Nanobody mutations against an EFTs/EF1B dimerisation domain protein

The target was the translation elongation factor EFTs/EF1B dimerisation domain-containing protein from Colossusvirus.

Target sequence: MSVGRISTYTHSDKITPNKGAAVVKVTCQTDFAAKTDEFIAFADKVAKFSFASLVVAGDISGWKQVIESFPDLEEERQALSKTLKETVTVEDIVILTL

Starting nanobody, numbered sequentially along the chain: QVQLVESGGGLVQPGGSLRLSCAASGSISRYRLMGWYRQAPGKQRELVAHILDDVITDYADSVKGRFTISRDNAKNTVYLQMNSLKPEDTAVYYCNEKVYVGGRRIRVRGTVEESWGQGTQVTVSS

Here is the predicted structure of the unmutated complex.
Amino acid sequence: MSVGRISTYTHSDKITPNKGAAVVKVTCQTDFAAKTDEFIAFADKVAKFSFASLVVAGDISGWKQVIESFPDLEEERQALSKTLKETVTVEDIVILTL
Amino acid sequence: QVQLVESGGGLVQPGGSLRLSCAASGSISRYRLMGWYRQAPGKQRELVAHILDDVITDYADSVKGRFTISRDNAKNTVYLQMNSLKPEDTAVYYCNEKVYVGGRRIRVRGTVEESWGQGTQVTVSS
Repeated sequence: MSVGRISTYTHSDKITPNKGAAVVKVTCQTDFAAKTDEFIAFADKVAKFSFASLVVAGDISGWKQVIESFPDLEEERQALSKTLKETVTVEDIVILTL
Repeated sequence: QVQLVESGGGLVQPGGSLRLSCAASGSISRYRLMGWYRQAPGKQRELVAHILDDVITDYADSVKGRFTISRDNAKNTVYLQMNSLKPEDTAVYYCNEKVYVGGRRIRVRGTVEESWGQGTQVTVSS
């Protein structure tokens, strides 16, 4: 059983509401870490920028492609892991588009 | 293909401001990422800022707090407001557009069509 957070992002623009979505699984080791504001904010940011990275690259096979588009996210993951003294991992990314 | 027309470059003193514009022509797309890259002499082209539709923005660390990207959907135009300019911002600035045409299934590769403008020179010197 994994400890962490499932975060979601729903993408809308002024013309088309709810036109896409991203769901991401971000894990760590303790429930305490998963409930911190920092972990939650990171997981929510991963959902949002995973959706954006699809438009940058045309493909999402995992975290490696997201950080090719947005390298600062890997720095943020590593900094969060250091602050929490836990391994923070982006395990899976699922994206739907209309 | 989308045609991208940049304007607004020029010569400015350090601490000054410029506003770049990029007008796009072409068909409406469901997912459109527009932005600005820059290239100084002898350096590789680097991302400055981009915006997905009118919602998700991202900035290079070197310009955060000084530059703002925005989009006017009525004019199909993206803007880069550049404040507190430094000599290090001197470069040719290129407008870029990526248009995603999605796959029909989760994790199925879509197509991204990319277009570039011809560039506009920004020079910051005293």

All structures and binding effects were predicted from modelled interfaces, not measured.

Trial 1 was p.Asp53Tyr/p.Gly110Tyr. In the binder's CDR2, Asp53 hydrogen-bonded to target His11 and formed a salt bridge with Lys19, close to the like-charged Asp13. In CDR3, Gly110 shared a backbone hydrogen bond with target Gly58. Against the starting design, the pair sharply lowered predicted affinity. No reliable binding arrangement emerged. Tyrosine could not keep the salt bridge and may have crowded the close backbone approach at 110.

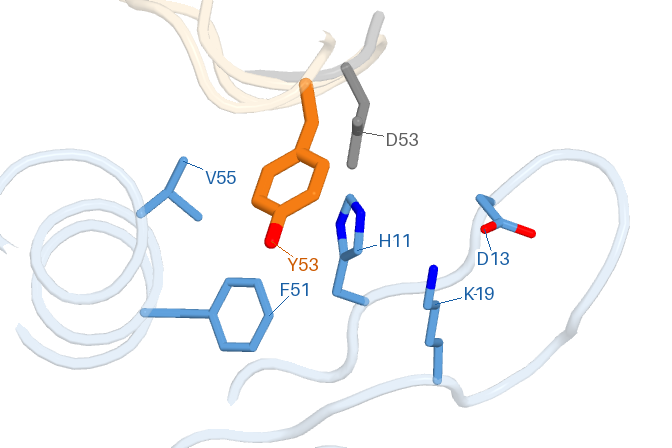
Binder p.Asp53Tyr near target His11, Asp13 and Lys19, with the old side chain gray, the new one orange and target residues blue. These views use one predicted model apiece and draw its polar contacts as dashes; the text goes by what most predictions agree on, which may be fewer bonds.

Trial 2 was p.Tyr31Asn/p.Thr57Met. Tyr31 in CDR1 lay against target His11, Lys19, Phe51 and Thr97 and hydrogen-bonded to the backbones of Lys19 and Leu98. Thr57 in CDR2 grazed target Phe49. With both introduced, the modelled complex was far weaker. Its geometry was uncertain, plausibly because asparagine lacked the ring's surface and reach, though Met57 may have contributed.

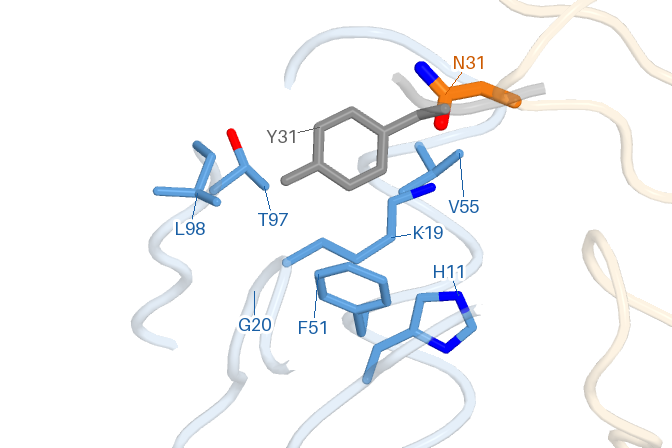
Binder p.Tyr31Asn near target His11, Lys19, Phe51 and Thr97.

Trial 3 was p.Leu52Asn/p.Lys98Val/p.Gly110Leu. Leu52 in CDR2 nestled against target His11, Phe51, Ala52 and Val55. In CDR3, Lys98 brushed target Val55 and Val56, and Gly110 held its backbone bond. Together the mutations greatly weakened the predicted interaction. The binder could not be placed reliably. A polar amide in a largely hydrophobic patch was one likely cost, and bulk at 110 another.

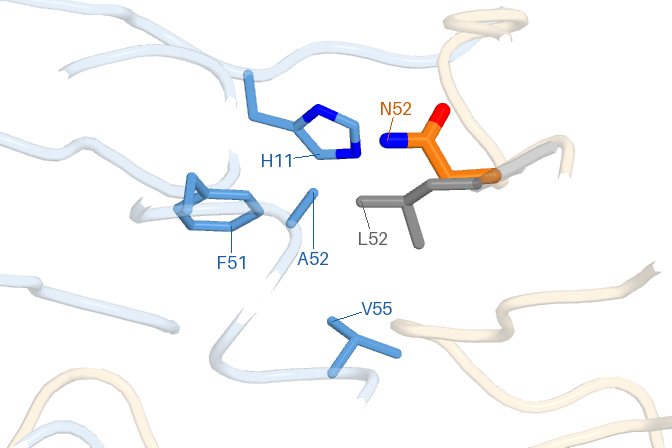
Binder p.Leu52Asn, laid onto the earlier design's pose, near target His11, Phe51, Ala52 and Val55.

Trial 4 was p.Ile56Tyr/p.Ile106Glu. Ile56 in CDR2 contacted target Tyr9, Lys48, Phe49 and Ala52, and Ile106 in CDR3 rested on target Val94. Checked in silico, this looked like a major downgrade. No dependable complex formed. Tyrosine may have been too large for its site, while glutamate brought charge to a nonpolar contact.

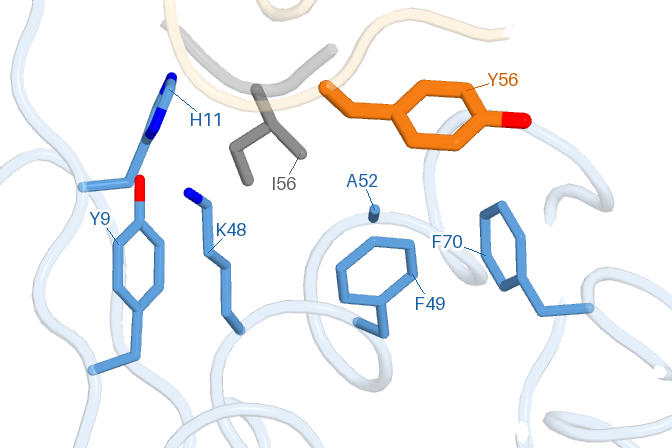
Binder p.Ile56Tyr near target Tyr9, Lys48, Phe49 and Ala52.

Trial 5 was p.Arg30Gly/p.Val108Gly. Arg30 in CDR1 bonded to target Lys19 through its backbone, and Val108 in CDR3 had no lasting target contact. The pair rendered the binder stickier in the prediction and was carried forward. Gly30 kept the backbone bond, and Gly108 skimmed target Leu54, Gly58, Asp59 and Ile60. Removing a positive charge near Lys19 or letting CDR3 settle closer could have helped.

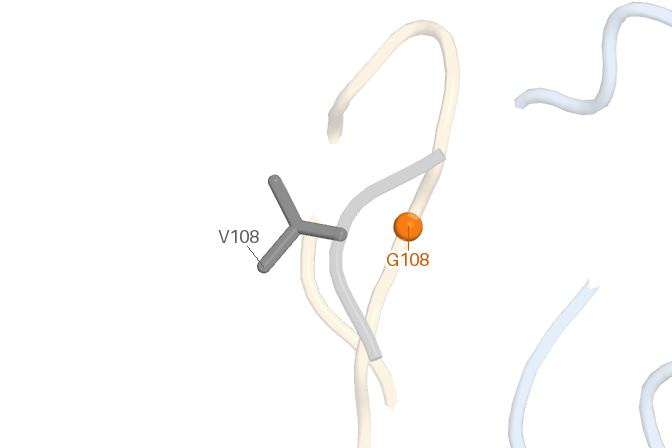
Binder p.Val108Gly, with no target residue close enough to be drawn.

Trial 6 was p.Leu52Thr/p.Asp54Asn. Leu52 filled its hydrophobic patch, while Asp54 in CDR2 now only brushed target Asp13 and Lys14. With the best design so far as the baseline, predicted affinity fell. Thr52 retained just a light touch on target Ala52, and Asn54 hydrogen-bonded to target Tyr9 and Lys48. Binder Asp53 lost its bond to His11, and Tyr31 its bond to Leu98. The new contacts apparently did not repay these losses.

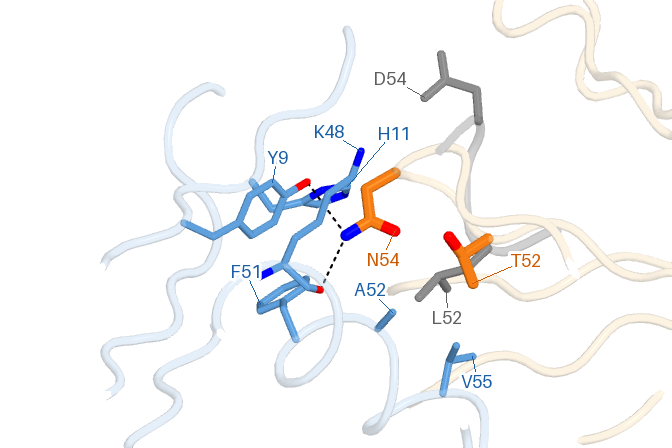
Binder p.Leu52Thr/p.Asp54Asn, with the old binder laid onto the new pose, near target Tyr9, His11, Lys48 and Ala52.

Trial 7 was p.Arg104Tyr/p.Ile106Trp, both in CDR3. Arg104 grazed target Thr97, and Ile106 rested on Val94. The modelled complex was about as tight as before, and the pair was not kept. Tyr104 also grazed Thr97, while Trp106 found no stable partner, suggesting that the Val94 contact was dispensable.

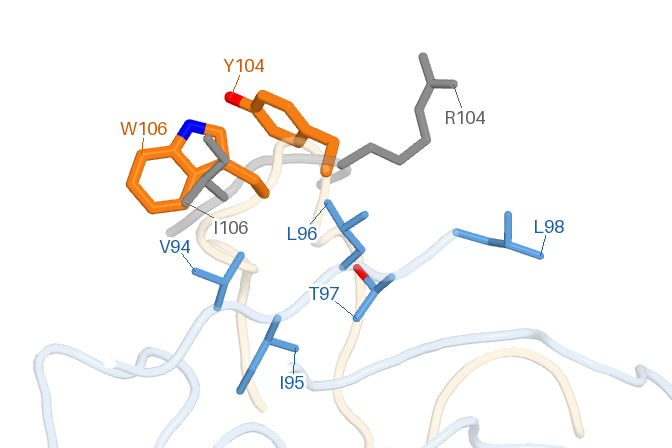
Binder p.Arg104Tyr/p.Ile106Trp near target Val94 and Thr97.

Trial 8 was p.Leu52Glu/p.Gly108Leu. Leu52 sat against target His11, Phe51, Ala52 and Val55, and Gly108 skimmed the stretch around target Gly58. These mutations severely weakened the predicted interaction. No trustworthy pose remained. Burying a carboxylate at 52 would be costly, and Leu108 may have held CDR3 away.

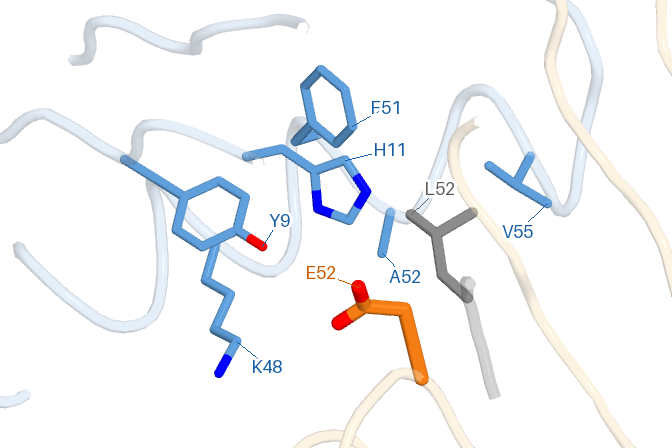
Binder p.Leu52Glu near target His11, Phe51, Ala52 and Val55.

Trial 9 was p.Tyr31Glu/p.Leu33Lys/p.Arg107Lys. Tyr31 spanned target His11, Lys19, Phe51 and Thr97, its CDR1 neighbor Leu33 contacted target Val56, and Arg107 in CDR3 lightly touched target Asp59 and Ile60. In silico, this was a large downgrade. The binder's position was unresolved. Charges replacing two packing residues seemed a likelier cause than the conservative change at 107.

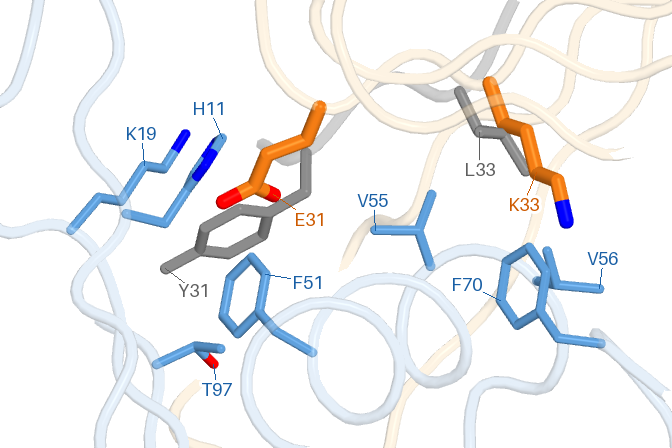
Binder p.Tyr31Glu/p.Leu33Lys near target His11, Lys19, Phe51 and Val56.

Trial 10 was p.Tyr100Ser/p.Gly103Ser, in CDR3. Tyr100 covered target Leu54, Val55 and Gly58, and the Gly103 backbone bonded to target Thr97. The pair left the binder less sticky in the model. Ser100 merely brushed target Val55 and Val56, Ser103 lost the Thr97 bond, and CDR1 lost its Gly30 bond to Lys19 and Tyr31 bond to Leu98. Serine was probably too small to replace the ring.

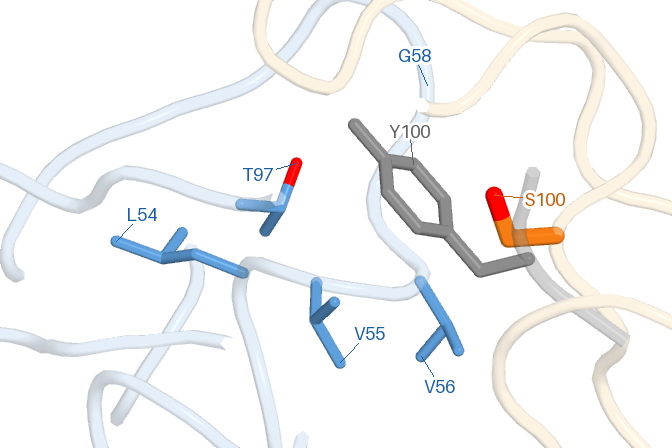
Binder p.Tyr100Ser near target Leu54, Val55 and Gly58.

Trial 11 was p.Gly30Trp/p.Val55Leu. Gly30 made a backbone bond to target Lys19, and the binder's Val55, in CDR2, leaned on target His11. Relative to the best design so far, predicted affinity dropped steeply. No convincing complex emerged. Both mutations added bulk, so crowding at either site was plausible.

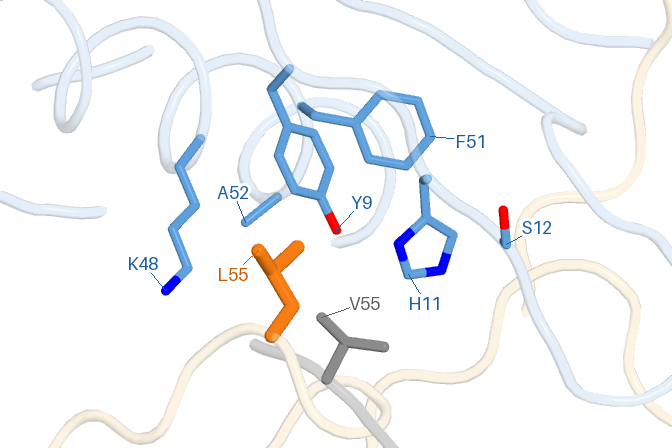
Binder p.Val55Leu near target Tyr9, His11 and Ser12.

Trial 12 was p.Asp54Ile/p.Arg104His. Asp54 lightly touched target Asp13 and Lys14, and Arg104 grazed target Thr97. With these introduced, the computed complex was weaker. Neither new residue held a contact, and binder Asp53 lost its hydrogen bond to His11. That bond had also vanished in the Asn54 variant, hinting that Asp54 helped position its neighbor.

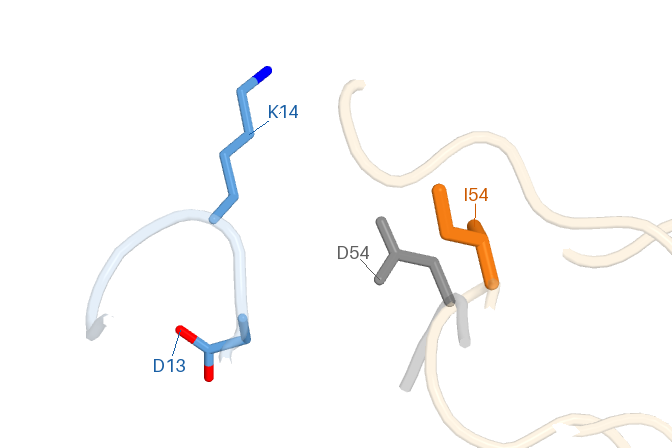
Binder p.Asp54Ile near target Asp13 and Lys14.

Trial 13 was p.Tyr31His/p.Gly108Lys. Tyr31 combined ring contacts with bonds to the backbones of target Lys19 and Leu98, and Gly108 lay near target Gly58. The pair weakened the predicted interaction greatly. The pose was indeterminate. Histidine, although aromatic, may have been too short for those bonds, and lysine may not have fitted at 108.

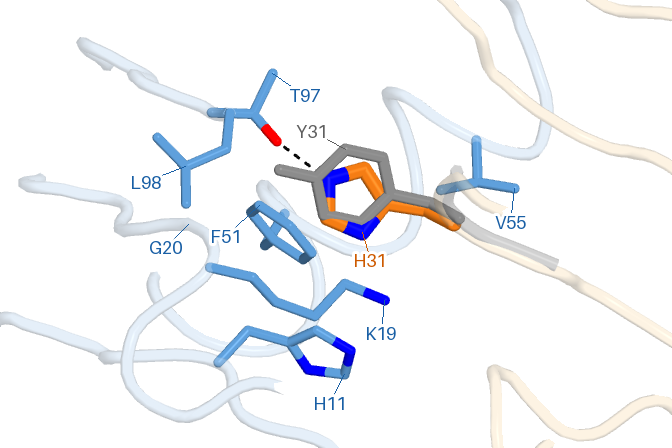
Binder p.Tyr31His near target His11, Lys19, Phe51 and Leu98.

Trial 14 was p.Leu52Val/p.Thr57Ile/p.Ile106Gly. Leu52 contacted target His11, Phe51, Ala52 and Val55, Thr57 grazed target Phe49, and Ile106 rested on target Val94. Checked computationally, this looked like an upgrade, and it became the best design so far. Val52 kept only His11 and Ala52, and Gly106 brushed target Ile95. Ile57 settled against target Lys48, Phe49 and Ala52, while binder Ile56 traded its packing with Tyr9 and Lys48 for a backbone bond to Lys48. Better hydrophobic coverage by Ile57 was a plausible explanation, though it was not tested alone.

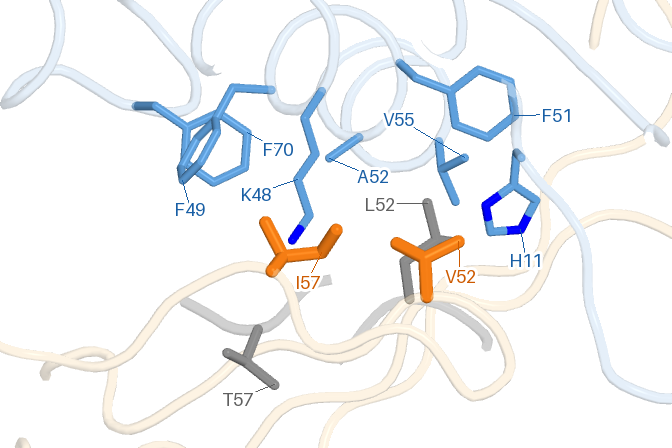
Binder p.Leu52Val/p.Thr57Ile near target His11, Lys48, Phe49 and Ala52.

Trial 15 was p.Asp58Phe/p.Arg104Lys. Asp58 in CDR2 lay against target Phe49, and Arg104 had no persistent contact. The pair made the binder less sticky in the prediction. Phe58 reached target Phe49 and Phe70, and Lys104 stayed free. Binder Ile56 gained packing but lost its backbone bond to Lys48, Ile57 left Lys48, and Val52 left His11. The new ring may have displaced CDR2.

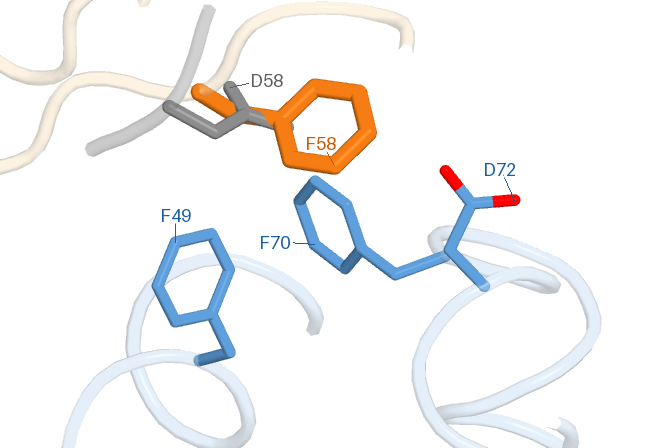
Binder p.Asp58Phe near target Phe49, Phe70 and Asp72.

Trial 16 was p.Gly30Arg/p.Val52Leu, restoring two starting residues. Gly30 now only grazed target Lys19, and Val52 contacted target His11 and Ala52. Against the best design so far, predicted affinity was lower. Arg30 bonded to target Lys19 and Leu98, and Leu52 regained target Phe51 and Val55, while binder Ile56 lost its backbone bond to Lys48. These contacts did not readily explain the decline.

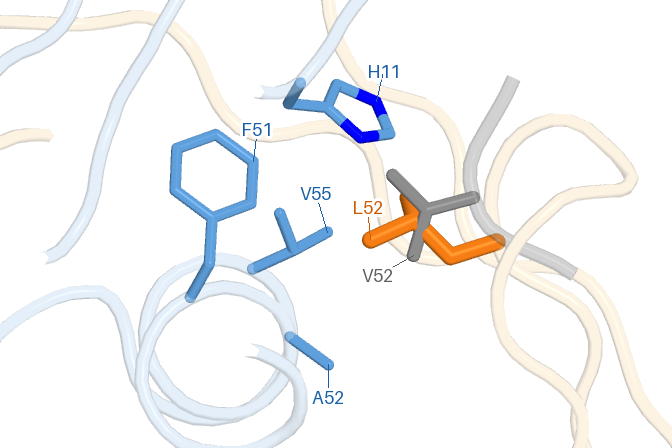
Binder p.Val52Leu near target His11, Phe51, Ala52 and Val55.

Trial 17 was p.Ser29Ala/p.Val52Leu. Ser29 in CDR1 had no regular target contact, and Val52 again started against target His11 and Ala52. The modelled complex was tighter, and both mutations were kept. Ala29 remained out of contact, while Leu52 reached target His11, Phe51 and Val55, probably filling the patch better. The contrast with trial 16 suggested that Arg30 had been a liability, although Ala29 could have helped indirectly.

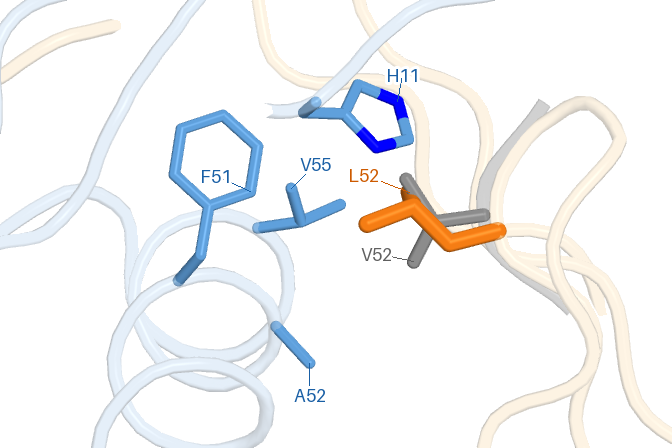
Binder p.Val52Leu beside target His11, Phe51, Ala52 and Val55.

Trial 18 was p.Gly30Asp/p.Tyr31Asp. Gly30 bonded to target Lys19 through its backbone, and Tyr31 retained its broad contacts. The mutations weakened the predicted interaction drastically. No credible arrangement was found. Any attraction to Lys19 apparently could not make up for losing the ring.

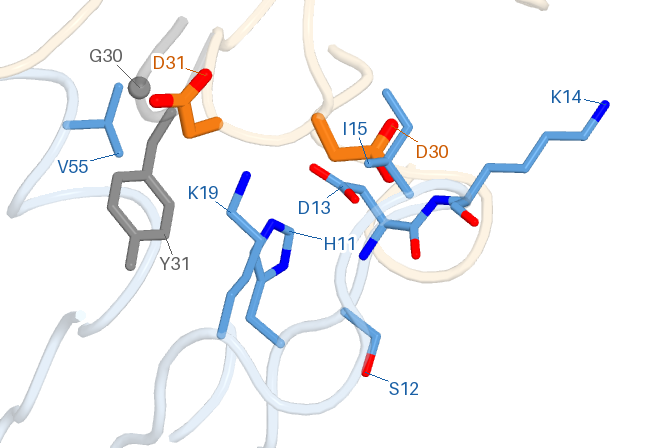
Binder p.Gly30Asp/p.Tyr31Asp, laid onto the earlier design's pose, near target His11, Asp13, Lys14 and Lys19.

The best design overall came from trial 17 and carried p.Ser29Ala/p.Arg30Gly/p.Thr57Ile/p.Ile106Gly/p.Val108Gly. It was predicted to bind far better than the start, with a confidently modelled interface.

Final sequence: QVQLVESGGGLVQPGGSLRLSCAASGSIAGYRLMGWYRQAPGKQRELVAHILDDVIIDYADSVKGRFTISRDNAKNTVYLQMNSLKPEDTAVYYCNEKVYVGGRRGRGRGTVEESWGQGTQVTVSS

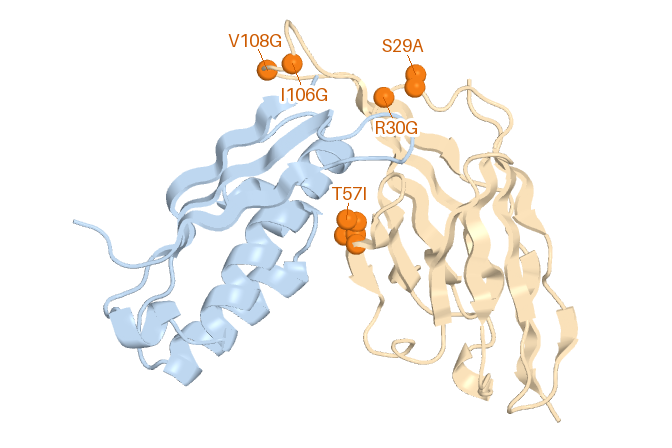
The final complex, with the target pale blue, the binder pale orange and side chains differing from the start as orange spheres.

Since every trial combined mutations, the preferences at single positions remained inferences. The predictions favored a hydrophobic core around target His11, Phe51 and Val55, occupied by binder Tyr31 and Leu52, with the tyrosine also bonding to the target backbone. Beside it, they favored binder Val55 against His11, Ile57 against Lys48, Phe49 and Ala52, Leu33 against target Val55, and Tyr100 over Leu54, Val55 and Gly58. At the polar edge, they favored Asp53 pairing with target His11 and Lys19, supported by Asp54.

The predictions also favored glycine at binder positions 30, 106, 108 and 110, where those at 30, 106 and 110 made backbone bonds to target Lys19, Thr97 and Gly58, respectively. Position 104 contributed little, and 106 seemed tolerant of size. The changes to avoid were replacing Tyr31, shrinking Tyr100, putting polar or charged residues at 33 or 52, and adding bulk at 30, 55, 56, 58, 108 or 110.